The target is a DUF982 domain-containing protein from Chelativorans.

Target sequence: MENSSFEVPVTIFVGLGFPTSVSSVAEGYALLAEWPYSRRDRAHSIALKACRAALDGMIDAETARGTFVAFARKTGILIPEPVIAARQTKVLGRQVSA

Starting binder sequence: SEEEEQEELEERLDRLLARARVLRRDIRRIKRVLHRQIRRIRRNGRHSPAGAARIAAIRRILRILDDIAAEQNERIARLMERLIEND

Here is the predicted structure of the unmutated complex.
């Protein structure tokens, strides 16, 4: 199985709301495989299938990423990428003085 | 009914994934042949305009194959997203 990195990590809240960065198909698959049984629904099932399909080379990593994002959004754990991209970018060179 | 529509969409997803497996296999095989042809042209006709033109044509085919794979991935992604949103 191939582990393919995402171009941009997906940041989610897990557990007590701690931010977690998912950077690859394999990481997304592992999180979904460990998901609580009582919370497994169609969104979980489709996301797991997408990550598995990407590990098997049937779809690319970015496709699996998009499906994982949809799962995270539907589940209510997604931290939006525009916020993360704005915080991450150092295009202006330096983070404003803290 | 909504449940019948969901089941049809899931069956369509399974069919698309099975087709993607075959497509990926076929594209990989074709790319292997095309890359071998590029290497052969470079060794045997390395400075000829005809050789350069053939390599360019092969590279256009390689881009078409990438576009085909991308279209398939997009169809799968949209169907997966619909299935998640309809939950």

All structures here are computed, and every statement about binding is a prediction drawn from a modeled interface rather than a measurement.

## Trial 1: Positions 24 and 87

With R to N at position 24 and D to N at position 87, the design is expected to be a stronger binder. On the binder's first helix, R24 only grazes target G57 and M58, whereas N24 hydrogen-bonds to their backbone, a job suited to a short amide. At the binder's C-terminus, D87 forms salt bridges with target R42 and K74 but sits near the like-charged D41. Neutral N87 gives up both the bridges and the repulsion. Binder L17 and A20 also settle against target M58, and L13 against K49. Either substitution could be responsible, and both pass into the new incumbent.

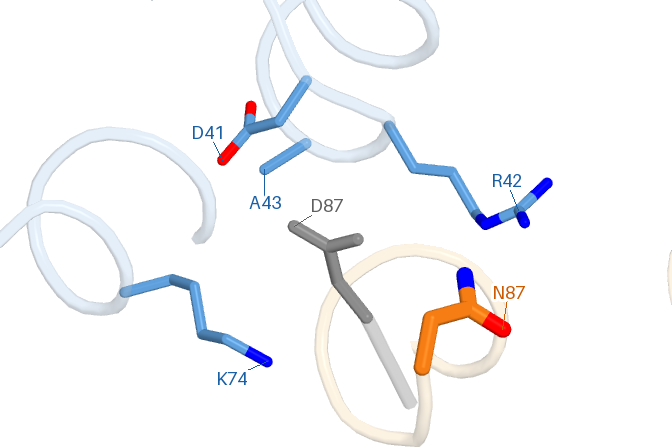
D to N at position 87, with the old side chain in gray, the new one in orange, and target D41, R42, A43 and K74 in blue. In every panel, a dashed line is a polar contact in that particular model; only those that persist from model to model count as bonds in the text.

## Trial 2: Positions 21 and 80

Changing R to Y at position 21 and M to V at position 80 gives a large predicted loss. Binder R21, on the first helix, pairs with target D56 and lies against M58, but the uncharged tyrosine hardly reaches either. On the second helix, M80 contacts target I46, A50 and T67, while V80 meets T63, G66 and T67 in a shifted pose. Binder E10 picks up a salt bridge to target K74, but Q6, L13 and L17 lose contacts. The blame cannot be divided between the substitutions, and neither is kept.

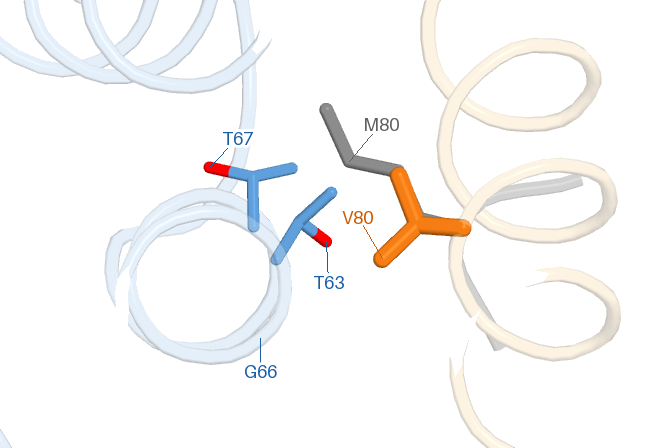
M to V at position 80 near target T63, G66 and T67, with the old binder laid onto the new pose.

## Trial 3: Position 77

A to L at position 77 is expected to help. The alanine, on the binder's second helix, just brushes target T63, while leucine reaches across to G66 and T67. A glycine leaves an exposed patch on a helix surface, and covering it with a nonpolar side chain plausibly explains the gain. The design improves even though binder L13 loses its contact with target K49, and N73 its contact with I59. L77 joins the incumbent.

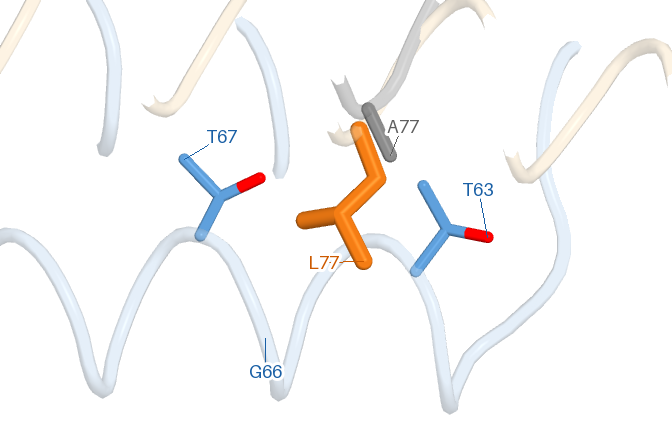
A to L at position 77, with target T63, G66 and T67.

## Trial 4: Position 84

The variant with I to E at position 84 ranks far lower. Near the end of the binder's second helix, I84 nestles among target A43, I46, T67, A70, F71 and K74, a largely nonpolar pocket. With glutamate there, the binder cannot be placed reliably, so there are no new contacts to interpret. The likely trouble is the cost of burying a carboxylate, even with a lysine nearby. The incumbent keeps I84.

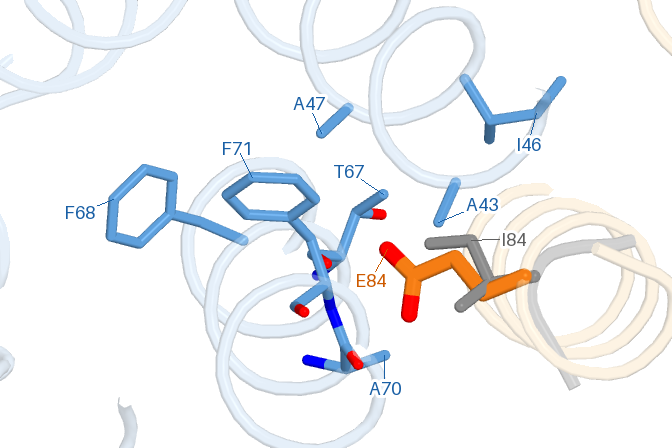
I to E at position 84, laid onto the earlier design's pose, with target residues including A43, I46, A70 and F71.

## Trial 5: Positions 52 and 84

A to Q at position 52, together with I to V at position 84, leaves the ranking about level. Binder position 52, on the second helix, has no lasting contact with the target in either form. V84 holds on to target A43, I46 and A70 but falls short of T67, F71 and K74, while binder M80 adds a contact with I59. A smaller branched hydrocarbon apparently fills enough of the pocket. The incumbent is unchanged.

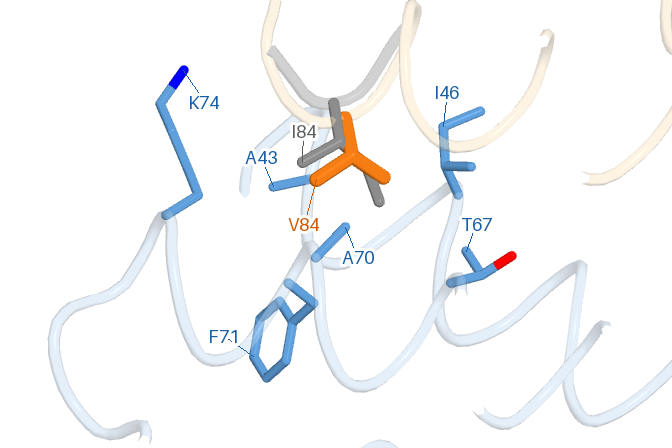
I to V at position 84, with target A43, I46, T67, A70, F71 and K74.

## Trial 6: Position 6

Q to L at position 6 makes no appreciable predicted difference. Both side chains, near the start of the binder's first helix, rest against target R42, which suggests that this contact does not need the glutamine's amide. New contacts from binder E10 to target I46 and from binder L83 to R42 bring no evident benefit, and Q6 stays.

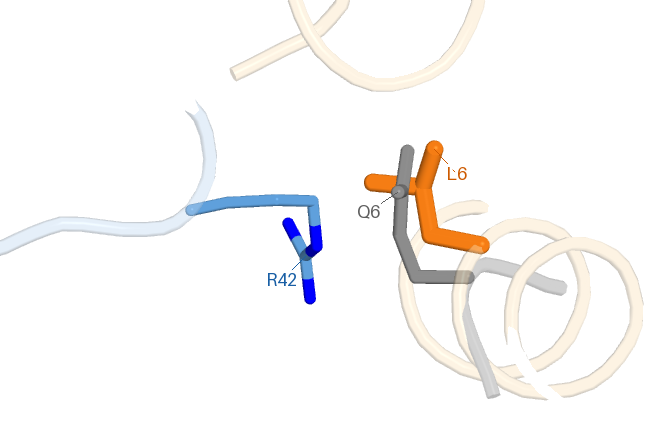
Q to L at position 6, beside target R42.

## Trial 7: Position 85

With E to K at position 85, the design ranks about the same. Reversing a charge near target K74 might seem costly, but this residue at the end of the binder's second helix only skims the lysine, before and after. It is probably too exposed to solvent for its charge to matter much. The substitution is not taken up.

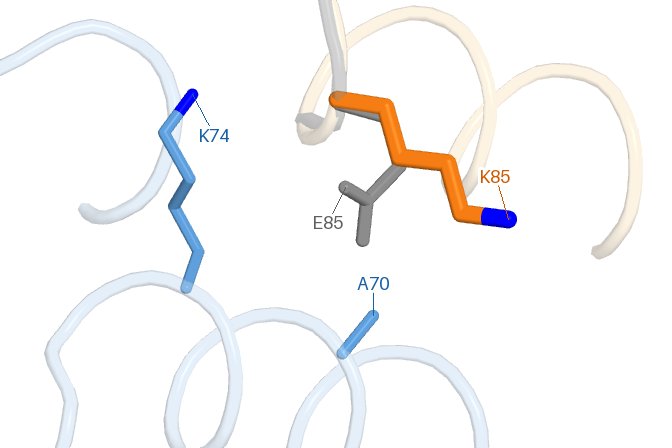
E to K at position 85, with target A70 and K74.

## Trial 8: Positions 80 and 84

Combining M to A at position 80 with I to V at position 84 is expected neither to help nor to hurt. Binder A80 retains target T67 but loses I46 and A50, and V84 again keeps only A43, I46 and A70. Meanwhile the binder's first helix engages differently: E10 and L13 meet target I46, E3 forms a salt bridge with R42, and L17 leaves M58. The added contacts may offset the trimmed side chains. The incumbent stands.

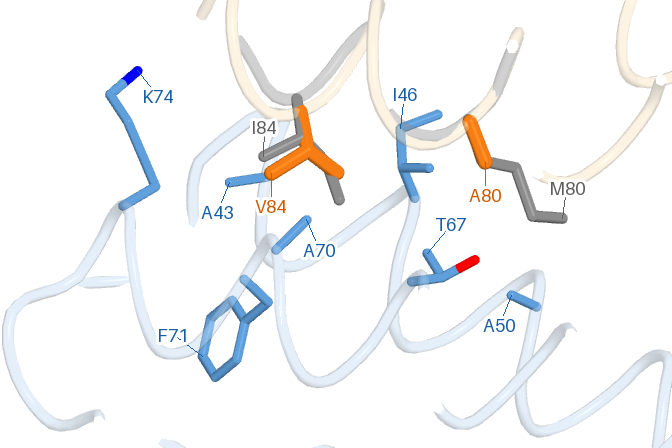
M to A at position 80 and I to V at position 84, with target residues including I46, A50, T67 and A70.

## Trial 9: Positions 2 and 84

E to R at position 2, paired with I to V at position 84, yields no clear predicted change. Position 2, at the binder's N-terminal tip, stays clear of the target with either charge. V84 once more sits against target A43, I46 and A70, reinforcing the idea that isoleucine's further reach to T67, F71 and K74 is dispensable. Neither substitution is carried forward.

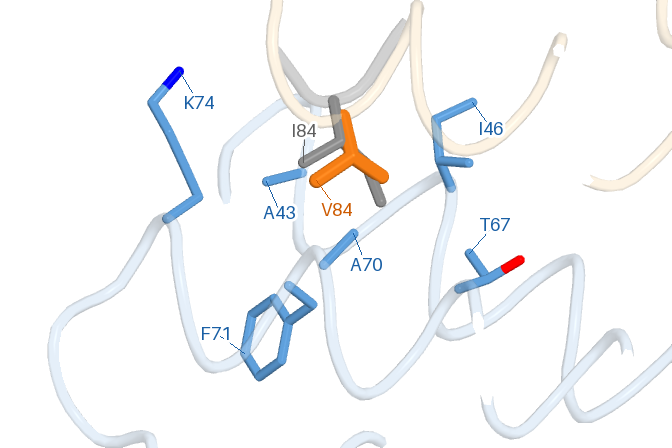
I to V at position 84, among target A43, I46, T67, A70, F71 and K74.

## Trial 10: Positions 6 and 80

The design with Q to L at position 6 and M to Q at position 80 is expected to be a weaker binder. Binder L6 lies against target R42 as before, and since it made no difference alone, suspicion falls on Q80. The glutamine keeps target I46 and T67, even hydrogen-bonding to the threonine, but loses A50. Alanine also gave up A50 without apparent harm, so the likelier cost is a polar amide in nonpolar surroundings, which the hydrogen bond may not repay. Both substitutions are dropped.

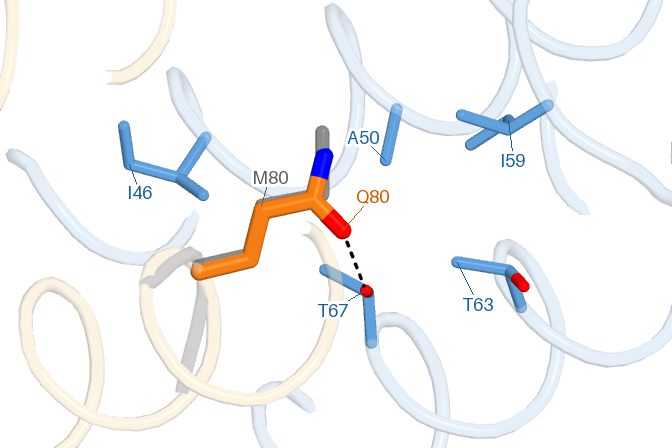
M to Q at position 80, with target I46, A50, I59, T63 and T67.

## Trial 11: Positions 21 and 77

R to V at position 21 and L to S at position 77 are together expected to hurt badly. Binder V21 still contacts target M58, as the arginine does. S77, however, abandons target G66 and T67 and only brushes T63, much like the original alanine. Undoing that packing probably accounts for part of the loss, though the valine may contribute too. The incumbent retains R21 and L77.

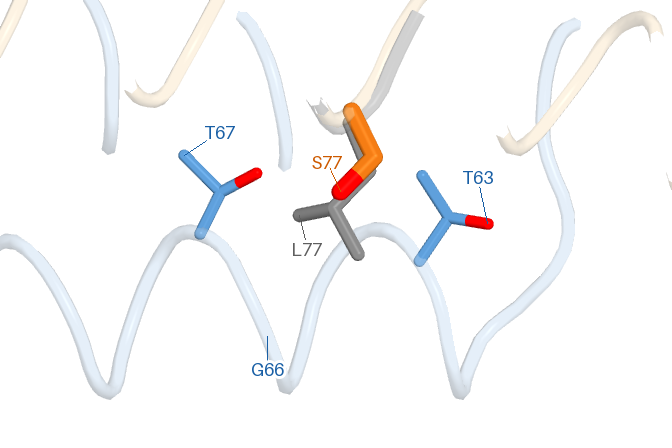
L to S at position 77, with target T63, G66 and T67.

## Trial 12: Positions 20 and 76

A to G at position 20 plus I to R at position 76 ranks much worse. Binder position 20 makes only glancing contact with target M58 either way, although glycine tends to destabilize a helix. On the second helix, I76 leans on target I59, a hydrophobic pairing that R76 reduces to light contact with M58 and I59. Binder L17 also loses M58, and N73 loses its hydrogen bond to the backbone of target D60. The hold on this target loop appears to loosen, through either substitution or both, and neither is kept.

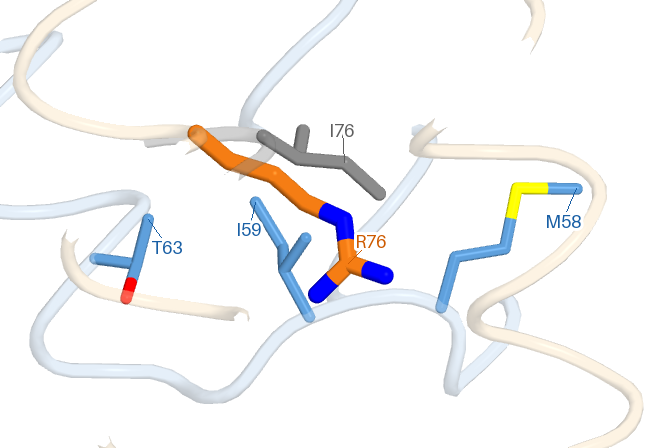
I to R at position 76, with target M58, I59 and T63.

## Trial 13: Positions 10 and 84

Substituting E to D at position 10 and I to Y at position 84 brings a steep predicted loss. The model finds no trustworthy placement for this binder, so any explanation rests on the old contacts. E10, on the binder's first helix, forms a salt bridge with target R42 that the shorter aspartate may struggle to make. Tyrosine may also be too bulky for the pocket around target A43, I46 and A70. The effects cannot be separated, and the incumbent stays.

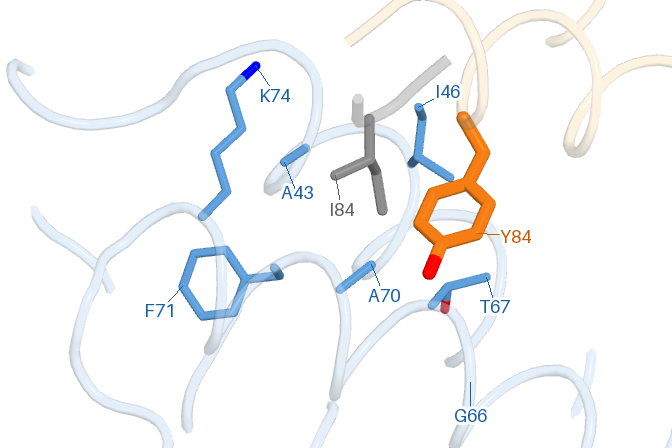
I to Y at position 84, with target residues including A43, I46, A70, F71 and K74.

## Trial 14: Position 37

Q to E at position 37 is predicted to be neutral. This part of the binder's first helix lies away from the interface, and neither side chain makes a persistent contact with the target. The added charge has no evident partner there, and Q37 remains.

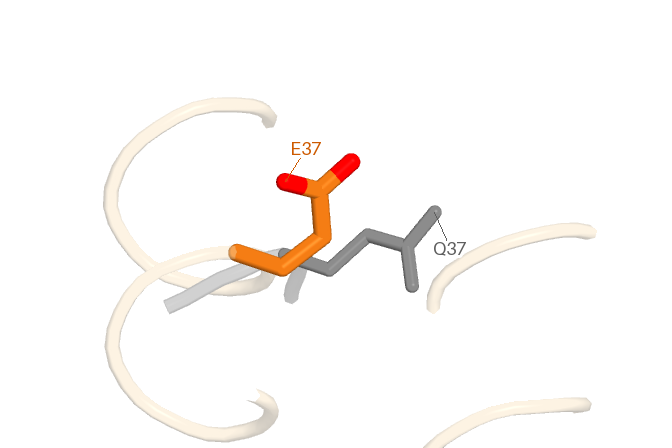
Q to E at position 37, with no target residue close enough to be drawn.

## Trial 15: Position 80

On its own, M to A at position 80 ranks roughly even with the incumbent. Methionine's contacts with target I46, A50 and T67 dwindle to a faint touch on I46 and T67. As in trial 8, binder E10 and L13 take up contact with I46 while L17 leaves M58, and here N73 also meets target I59. The long side chain thus seems replaceable, perhaps because neighbors compensate, and lost bulk alone is a poor explanation for trial 2. M80 is retained.

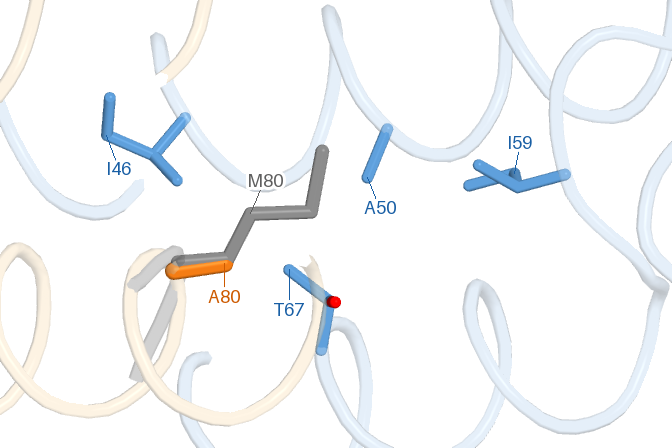
M to A at position 80, with target I46, A50, I59 and T67.

## Trial 16: Position 21

With R to I at position 21, the design is expected to be a much weaker binder. Binder R21 lies against target M58, whereas I21 contacts K49, A53 and M58 in a different pose. The wider contact does not explain the loss. Tyrosine and valine here also appeared in large losses, albeit with other substitutions, so arginine's charge or flexible reach may help set the pose. Its salt bridge to target D56, seen in an earlier incumbent, is absent from this one and is therefore an uncertain explanation. R21 stays.

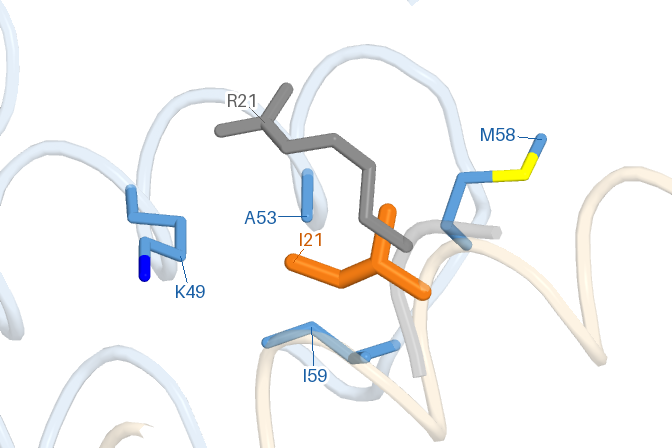
R to I at position 21 near target K49, A53, M58 and I59, with the old binder laid onto the new pose.

## Trial 17: Positions 13 and 14

L to Y at position 13 and D to Y at position 14 send the design far lower in the ranking. On the incumbent's first helix, L13 lightly touches target I46 and K49, and D14 forms a salt bridge with K49. The variant has no dependable modeled arrangement on the target. Losing the charge pair, crowding the target's helix with aromatic rings, or both could be responsible. Neither substitution is adopted.

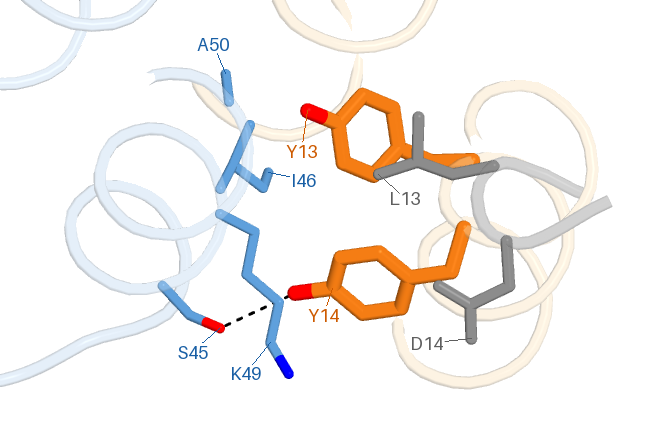
L to Y at position 13 and D to Y at position 14, with target S45, I46, K49 and A50.

## The best design and what the predictions favor

The best design is the incumbent from trial 3, carrying R to N at position 24, A to L at position 77 and D to N at position 87. It ranks far higher than the start, and its interface is predicted with confidence.

Final binder sequence: SEEEEQEELEERLDRLLARARVLNRDIRRIKRVLHRQIRRIRRNGRHSPAGAARIAAIRRILRILDDIAAEQNERILRLMERLIENN

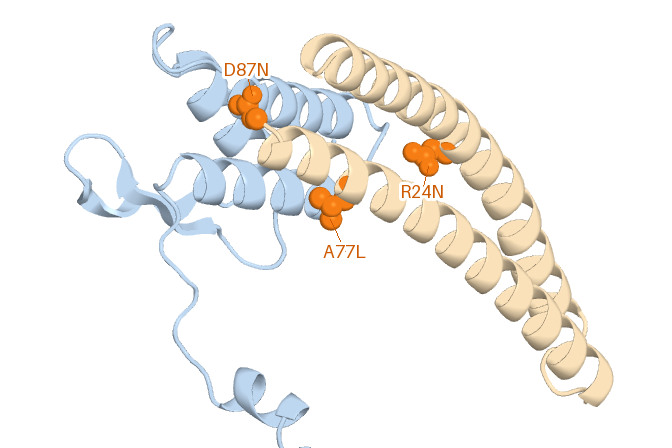
The whole final complex, with the target in pale blue, the binder in pale orange and the side chains that differ from the start as orange spheres.

The predictions favor a nonpolar face on the binder's second helix. Position 84 suits a branched hydrocarbon, isoleucine or valine, in the pocket around target A43, I46 and A70. Leucine at 77 covers target G66 and T67, I76 meets I59, and L83 meets I46. Position 80 accepts methionine or alanine, while designs with glutamine or valine there rank lower.

Around that core, the favored design pairs binder E10 with target R42 and binder D14 with target K49, and lays L17 across K49, A53 and M58. It keeps arginine at 21 and holds the target's loop with asparagines, N24 bonding to the backbone of G57 and M58 and N73 to D60. Neutral N87, which arrived together with N24, bonds through its backbone to target K74. Binder positions 2, 6, 37, 52 and 85 appear tolerant of the changes tried.

The clearest things to avoid are glutamate at binder position 84 and isoleucine at 21. On the weaker evidence of paired substitutions, the predictions also disfavor tyrosine at 13, 14, 21 or 84, serine at 77, arginine at 76, glycine at 20, valine at 21 and a shortened acid at 10.